Scientist: The most striking feature of this site is a tyrosine in an exposed loop, with an arginine close behind it at the start of a helix. The target is an LpdD-like chaperone-like domain-containing protein from Archaea.
Target sequence: MWFEGKGRTAVWCSLVKLGDGLVFCIGGGDETHIGAVSVAVPYKQKDNEWSVSTSTITLPYHRDDVLTRIMTEKVAKATGKVVVAVGGVHLEGAARNEIDEVVRNMEKLAERVAAELRTSVATDTVK
The binder is a 64-residue miniprotein.
Starting binder: MKEIELDEEEFDKKLDEFEKFAEENDVIYYIVSHYDDDDDDEYVYIYFYKDGKLIDVKYFLVKR

Here is the predicted structure of the unmutated complex.
Amino acid sequence: MWFEGKGRTAVWCSLVKLGDGLVFCIGGGDETHIGAVSVAVPYKQKDNEWSVSTSTITLPYHRDDVLTRIMTEKVAKATGKVVVAVGGVHLEGAARNEIDEVVRNMEKLAERVAAELRTSVATDTVK
Amino acid sequence: MKEIELDEEEFDKKLDEFEKFAEENDVIYYIVSHYDDDDDDEYVYIYFYKDGKLIDVKYFLVKR
């Protein structure tokens, strides 16, 4: 389980391995909810990074697709695995800068997760 | 019918309009989008349902 940020703009994720694939639940903010689901599919590798194709379903009145997309794309590009992410973040009465901070925190979280999973695969064949 | 090409800001404004319409008319909608790293555009479909029936589908090409 990974966390990034402090206070009401903090975000988290948890991982379940599904065969060779990765499934993330993401949350944070004042309340976690299911607002979107993304799947990223890697299709070619260039310069130690995968190109990915991402599909997303966004639920009514939610904009959490930006968060699920960040997680799936960052991790799939790093690992070459199929990645799913589901969830979302609710901020009651959020200012624009608070929404931007949540997005930035998810970007940082995804980068840390991607780096850890790439390194873990390279140095440890059993997790 | 031709796809509507929008930038992100124009699409967000369009989505605000659809959200208001859906709320006022008791319509449920789902957004399905596709993006590929080798493409500059996102392909977006919005499915609208009322009383359990599909009543409209909108398609957009959104520049990222």
That tyrosine is the target's Y61, and the arginine is R63. What meets them?

Colleague: The binder's first helix. Its D16 and E19 form salt bridges with R63, while E19 and E23 pack on Y61. Next to the helix, binder strand 2 pairs with the target strand through T54, T56 and T58, and a loop beyond it reaches the target's Y43, V52 and K77. Bear in mind that the structures and the binding changes alike come from computation; nobody has measured them.

Scientist: Step 1 combines E19A on the helix with I31V on strand 2, where I31 packs on T58. Claim: this variant is a better binder than the running best, which for now is the start. Agree or disagree?

Colleague: Disagree; it's predicted to be about equal, so the start stays. A19 still packs on Y61 but loses the salt bridge with R63. V31 keeps its backbone pairing with T58 without the side-chain packing. Perhaps the loss is tolerable because D16 still pairs with R63.

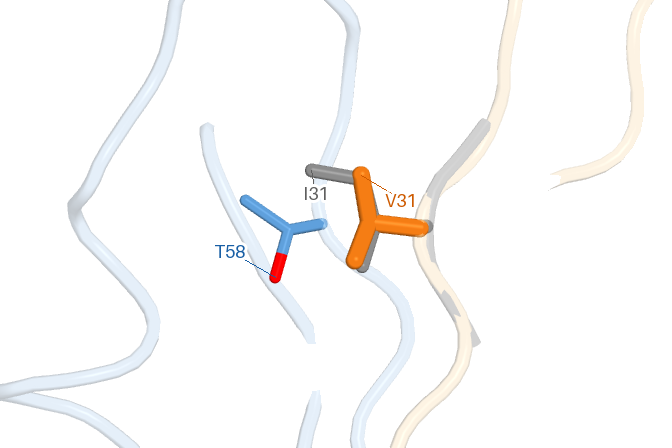
Close-up of I31V with the target's T58; the old side chain is gray, the new one orange and the target blue. Only one of the repeated predictions is pictured each time, with dashes for its possible hydrogen bonds; some don't hold up in repeat predictions, and the text doesn't count them.

Scientist: Step 2 is E19L, V27I and Y35Q. V27 lies in the loop before strand 2, and Y35 is on the strand. Does the trio tighten or loosen the modelled complex?

Colleague: It loosens the complex, by prediction, and the start remains the running best. L19 has no steady contact, and D16 loses its salt bridge too. Q35 keeps the backbone pairing with T54. A likely reason is that R63 is left with no acidic partner, though the three mutations can't be separated.

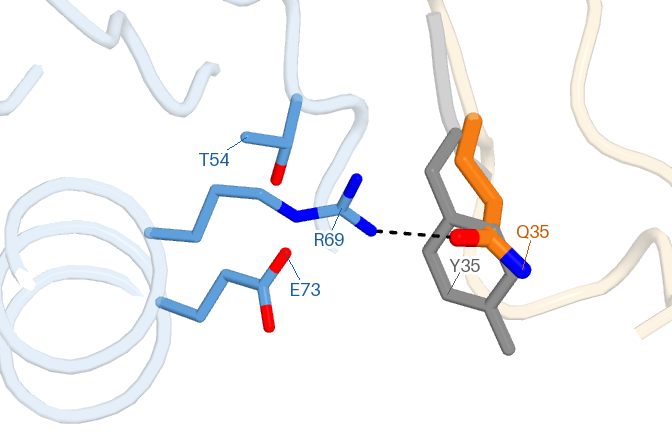
Close-up of Y35Q with the target's T54, R69 and E73.

Scientist: Step 3 takes L15F and E19P on the helix, plus Y35F on the strand. L15 packs on R63. Stronger binder than the running best, or weaker?

Colleague: A weaker one, according to the model, so nothing carries forward. F15 still packs on R63 and P19 on Y61, and F35 keeps its backbone pairing. But the salt bridges from positions 16 and 19 are both gone. Proline also tends to disrupt a helix, which may be part of the cost.

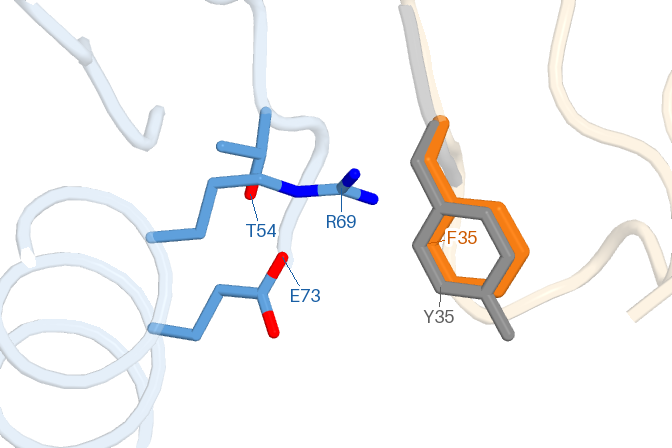
Close-up of Y35F with the target's T54, R69 and E73.

Scientist: Step 4 is E23Y on the helix, V32M on the strand and D38E in the loop, where D38 hydrogen-bonds to the target's Y43 and pairs with K44. Can this be regarded as beneficial?

Colleague: No, it's predicted to be inconsequential, and the start stays. Y23 keeps both the packing and the backbone hydrogen bond to Y61, and M32 gains packing on I57. E38 keeps the salt bridge with K44 but trades Y43 for S51. Retaining the negative charge probably helps it break even.

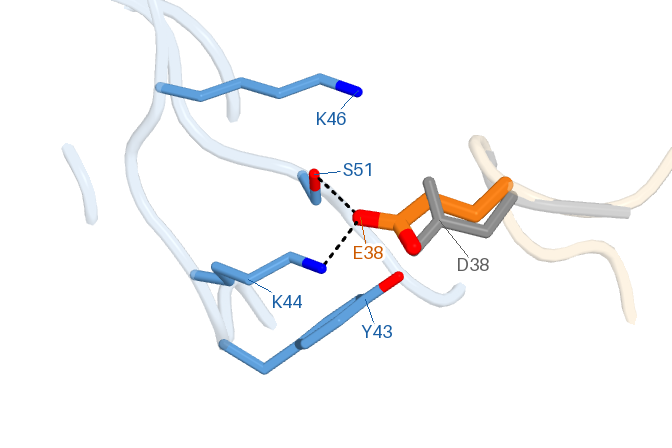
Close-up of D38E with the target's Y43, K44, K46 and S51.

Scientist: Step 5 has D12M and E19L on the helix and Y30M on the strand. Y30 packs on L59 and P60. Keep, cut, or indifferent?

Colleague: Cut; predicted binding worsens by a large margin. M12 packs on R63, but L19 makes no steady contact and D16's salt bridge disappears as well. M30 shifts to I57, leaving L59 and P60. Losing both acidic partners of R63 and an aromatic ring at once is a plausible reason, with no way to divide the blame.

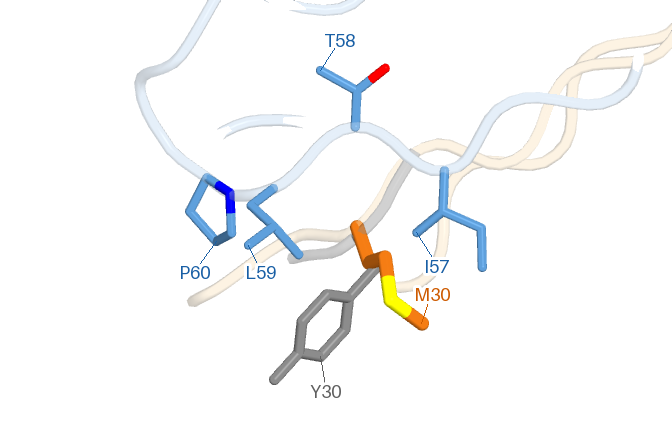
Close-up of Y30M with the target's I57, T58, L59 and P60.

Scientist: Step 6 pairs S33V on strand 2 with E42Y on strand 3. S33 pairs with T56 through its backbone, and E42 has a salt bridge with R69. Claim: it's a better binder than the running best.

Colleague: Disagree; it's predicted to bind worse, and the start holds. V33 keeps the backbone pairing, while Y42 has no steady contact. Binder Y35 picks up contacts with T54, R69 and E73, yet they don't rescue it. The contacts alone don't settle which mutation hurts.

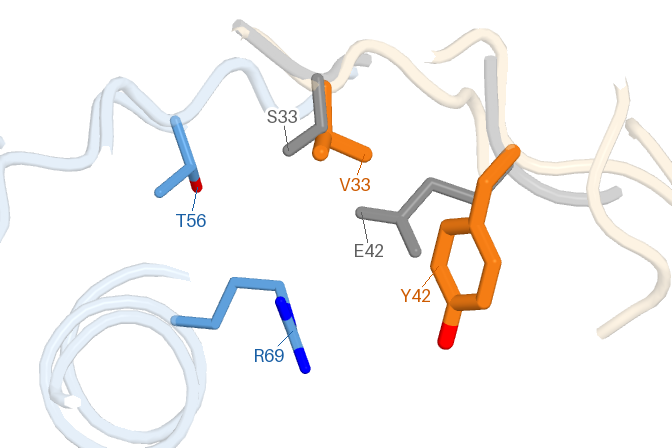
Close-up of S33V and E42Y with the target's T56 and R69.

Scientist: Step 7 is D16R on the helix, V32N on strand 2 and E42D on strand 3. Does it tighten or loosen the complex?

Colleague: The model says it loosens it, so the start is still the running best. D42 keeps the salt bridge with R69, and N32 still only brushes T56 and I57. R16, though, loses contact with R63, and E19's salt bridge goes too. Arginine facing arginine should repel, which is my best inference.

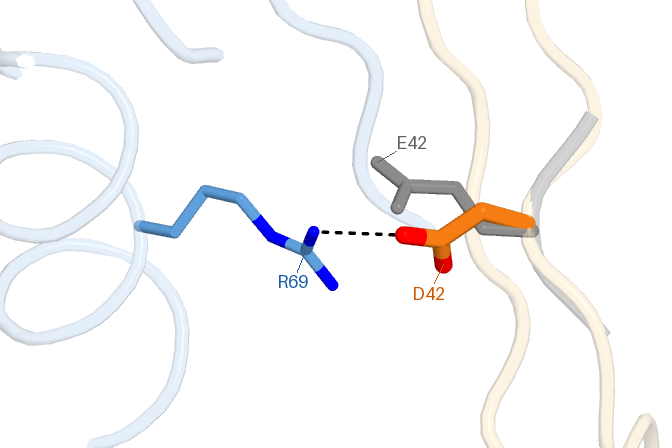
Close-up of E42D with the target's R69.

Scientist: Step 8 changes Y29E at the start of strand 2, and D37E and D38L in the loop. Y29 packs on P60 and Y61; D37 pairs with V52 and K77. Which describes it better, stronger or weaker?

Colleague: Much weaker, by prediction, and nothing is kept. E29 loses the packing on Y61 and the hydrogen bond to its backbone. E37 keeps the salt bridge with K77 but not the contacts with V52, and L38 has only slight contact. Swapping an aromatic ring for a charge beside P60 and Y61 probably costs something, but three changes are mixed here.

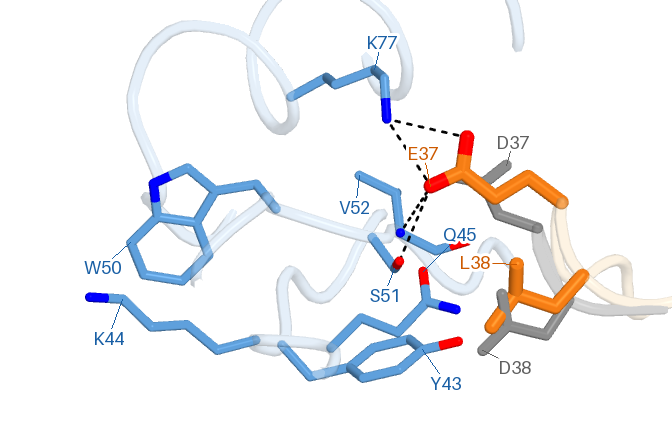
Close-up of D37E and D38L with the target's Y43, K44, Q45, W50, S51, V52 and K77.

Scientist: Step 9 is E23R on the helix with I31V on the strand. Is it beneficial for engagement?

Colleague: Yes, it's predicted to be beneficial, and both mutations join the running best. R23 still packs on Y61 but gives up the backbone hydrogen bond, and V31 keeps its pairing with T58. The contacts don't explain the gain. I31V came out level beside E19A, which hints at E23R without isolating it.

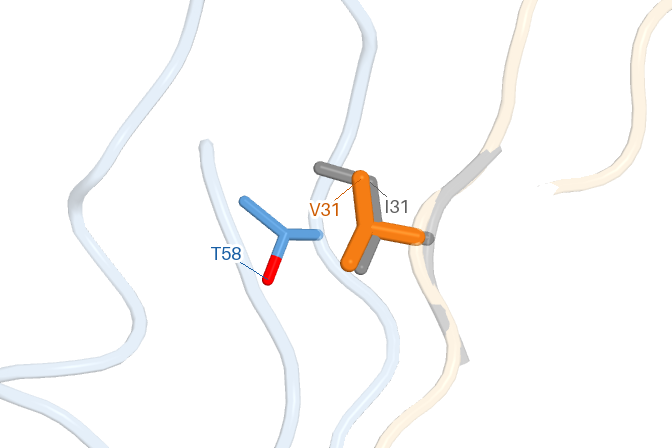
Close-up of I31V with the target's T58.

Scientist: Step 10 is A22L on the helix, Y30H on the strand and R64K at the C-terminus. A22 packs on Y61, and R64 packs on R69. Keep, cut, or indifferent?

Colleague: Cut; the predicted loss is large. L22 has only slight contact with Y61, H30 leaves L59 and P60, and K64 has no steady contact. Histidine is smaller and more polar than tyrosine, so it may suit that greasy patch less well, but the blame is shared.

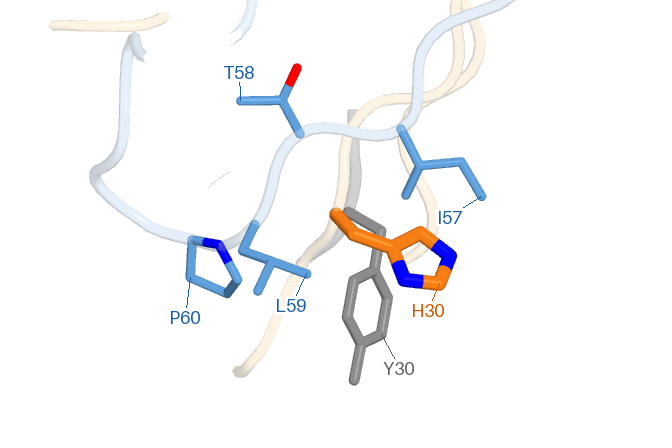
Close-up of Y30H with the target's I57, T58, L59 and P60.

Scientist: Step 11 tries E19A again, now with V31N on the strand. Claim: it beats the running best.

Colleague: Disagree; the model has it binding worse, so the step 9 design stays. A19 packs on Y61 without the salt bridge. N31 keeps the backbone pairing and even packs on T58. Since E19A was level beside valine at 31, polar asparagine is a suspect, though the background has changed.

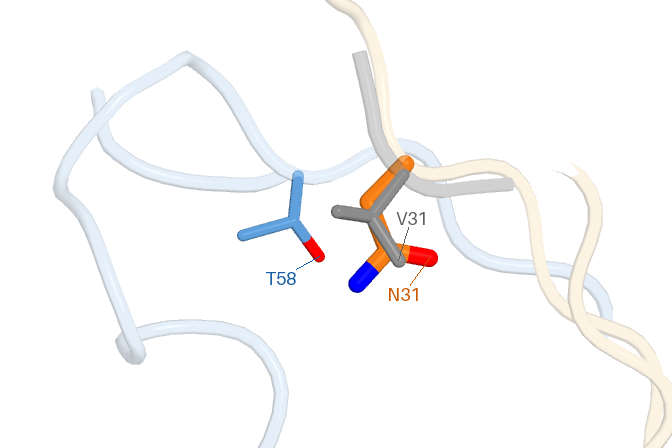
Close-up of V31N with the target's T58.

Scientist: Step 12 is Y35A on strand 2 and E42K on strand 3. Tighter or looser?

Colleague: Neither; the modelled complex is about as strong as before, and the running best stays. A35 keeps its backbone pairing with T54. K42 swaps a salt bridge with R69 for a like charge nearby, which ought to hurt, and the contacts don't show why it doesn't.

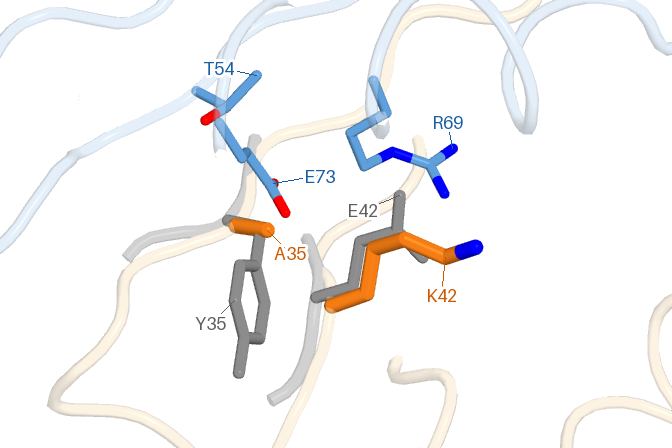
Close-up of Y35A and E42K with the target's T54, R69 and E73.

Scientist: Step 13 has A22S on the helix, with V32L and D36R on strand 2. D36 hydrogen-bonds to the target's Y43. Stronger or weaker?

Colleague: A weaker one, by prediction, and it's dropped. S22 still packs on Y61, and L32 gains packing on I57. R36 packs on Y43 and S53 but loses the hydrogen bond. That loss may matter more than the added packing.

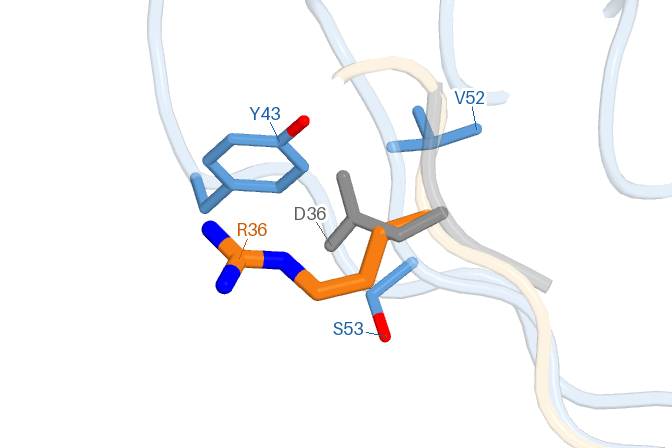
Close-up of D36R with the target's Y43, V52 and S53.

Scientist: Step 14 puts three changes on strand 2: Y29H, Y30F and S33M. Beneficial?

Colleague: No, it's predicted to be strongly detrimental. H29 still packs on P60 and Y61 but loses the hydrogen bond to Y61's backbone. F30 keeps P60 and loses L59. M33 keeps its pairing and packs on D65, where a greasy side chain against an acid is a doubtful match. The running best is unchanged.

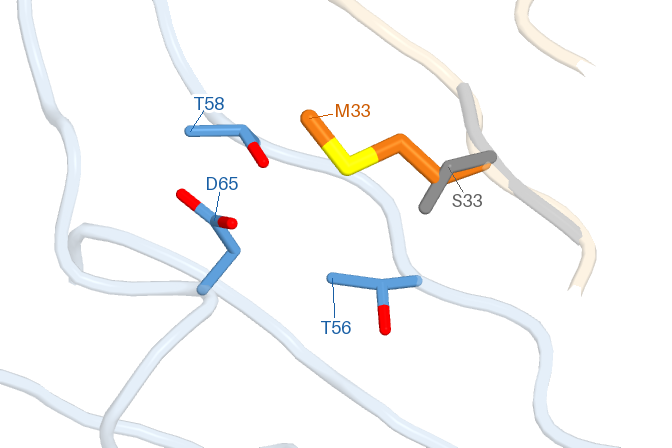
Close-up of S33M with the target's T56, T58 and D65.

Scientist: Step 15 is D16T and E19V, both on the helix. What's the call?

Colleague: Cut; binding is predicted to be far worse. T16 has no steady contact, and V19 packs on Y61 only. Both salt bridges with R63 are gone, and the missing negative charge is the likeliest reason.

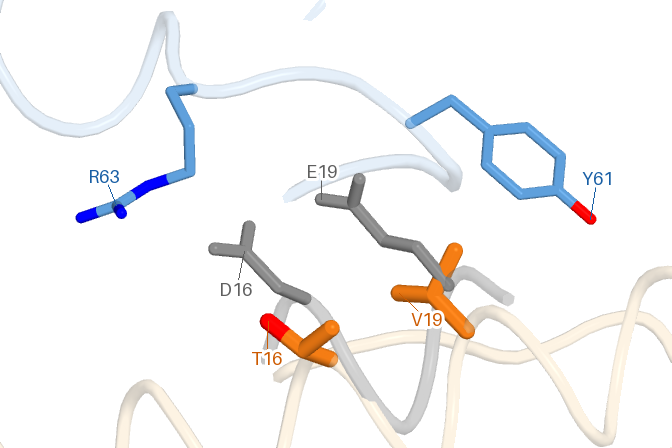
Close-up of E19V and D16T with the target's Y61 and R63.

Scientist: Step 16 is D38K in the loop, with D41Y and the binder's own Y43R on strand 3. Neither strand position has a steady target contact. Claim: it's a better binder.

Colleague: Agree, it's predicted to bind better, and all three mutations carry forward. K38 gives up the salt bridge with K44 and the hydrogen bond to the target's Y43, but packs on that tyrosine and on Q45. Lysine's longer chain may explain the extra reach. Y41 and R43 still touch nothing steadily, so their share is unknown.

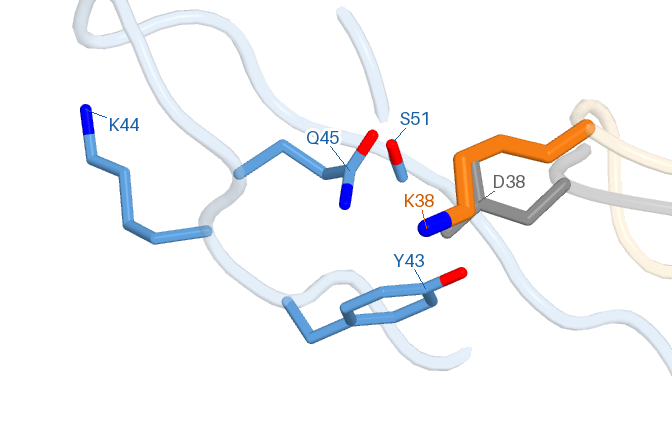
Close-up of D38K with the target's Y43, K44, Q45 and S51.

Scientist: Step 17 is V31W on strand 2 with R64E at the C-terminus. R64 now also pairs with E73. Tighten or loosen?

Colleague: It loosens the complex, the model says, and the step 16 design stays. W31 adds packing on T58 and R63, and E64 gains a salt bridge with R69. But D16 and E19 both lose R63, and Y30 loses L59. Tryptophan's bulk may be displacing them.

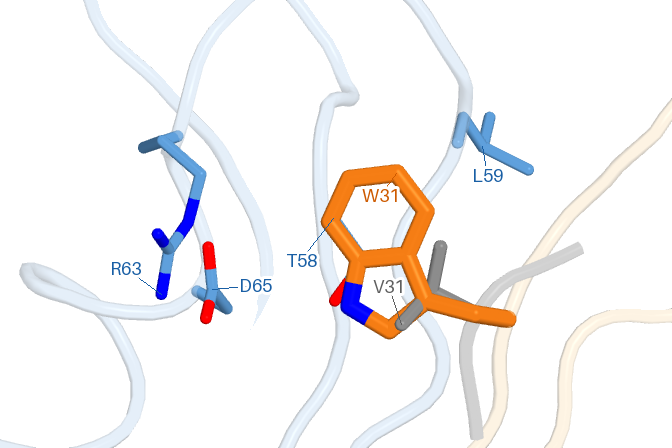
Close-up of V31W with the target's T58, L59, R63 and D65.

Scientist: Step 18 is L15Y on the helix and Y35S on strand 2. Stronger or weaker?

Colleague: A weaker one, by prediction. Y15 still packs on R63 and adds a hydrogen bond to H62's backbone, and S35 keeps its pairing with T54. K38 loses Q45. That's a small visible change, and it doesn't fully explain the result.

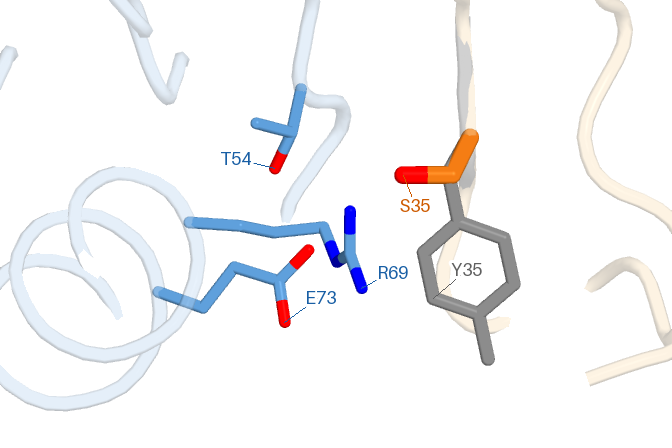
Close-up of Y35S with the target's T54, R69 and E73.

Scientist: So which design finishes as the overall best?

Colleague: The one from step 16, carrying E23R, I31V, D38K, D41Y and Y43R. It's predicted to bind far better than the start.
Final binder: MKEIELDEEEFDKKLDEFEKFARENDVIYYVVSHYDDKDDYERVYIYFYKDGKLIDVKYFLVKR

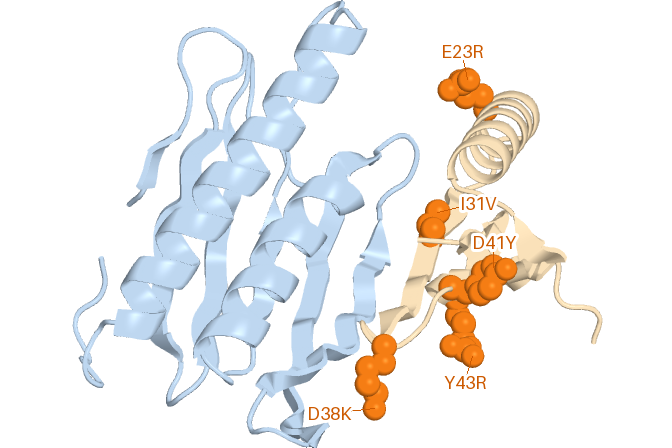
The whole final complex, with the target pale blue, the binder pale orange and the side chains that differ from the start as orange spheres.

Scientist: What does this target want from a binder?

Colleague: The predictions favor acids facing R63, at D16 and E19. Every variant that loses both salt bridges is predicted to be worse, while E19A alongside I31V is level. Around Y61, they favor a small A22 and, less certainly, R23. Tyrosines at 29 and 30 suit P60, Y61 and L59; each replacement appears only in steps with large predicted losses, always in company.

Scientist: And along the strand and loop?

Colleague: Keep the backbone pairing with T54, T56 and T58, but don't count on it alone, since many weaker variants retain it. Position 31 favors valine over asparagine or tryptophan, and 33 favors small serine. D36 and D37 look worth keeping for Y43, V52 and K77, and lysine at 38 looks promising. Position 35 seems to need little from its side chain, as alanine there is level alongside E42K. That same result makes the salt bridge from E42 to R69 look dispensable.

Scientist: What should a designer avoid?

Colleague: A basic residue at 16, losing both acids near R63, a charge in place of Y29, and bulk at 31 or 33. Most of these come from combined mutations, so they're leads to test singly, not settled rules.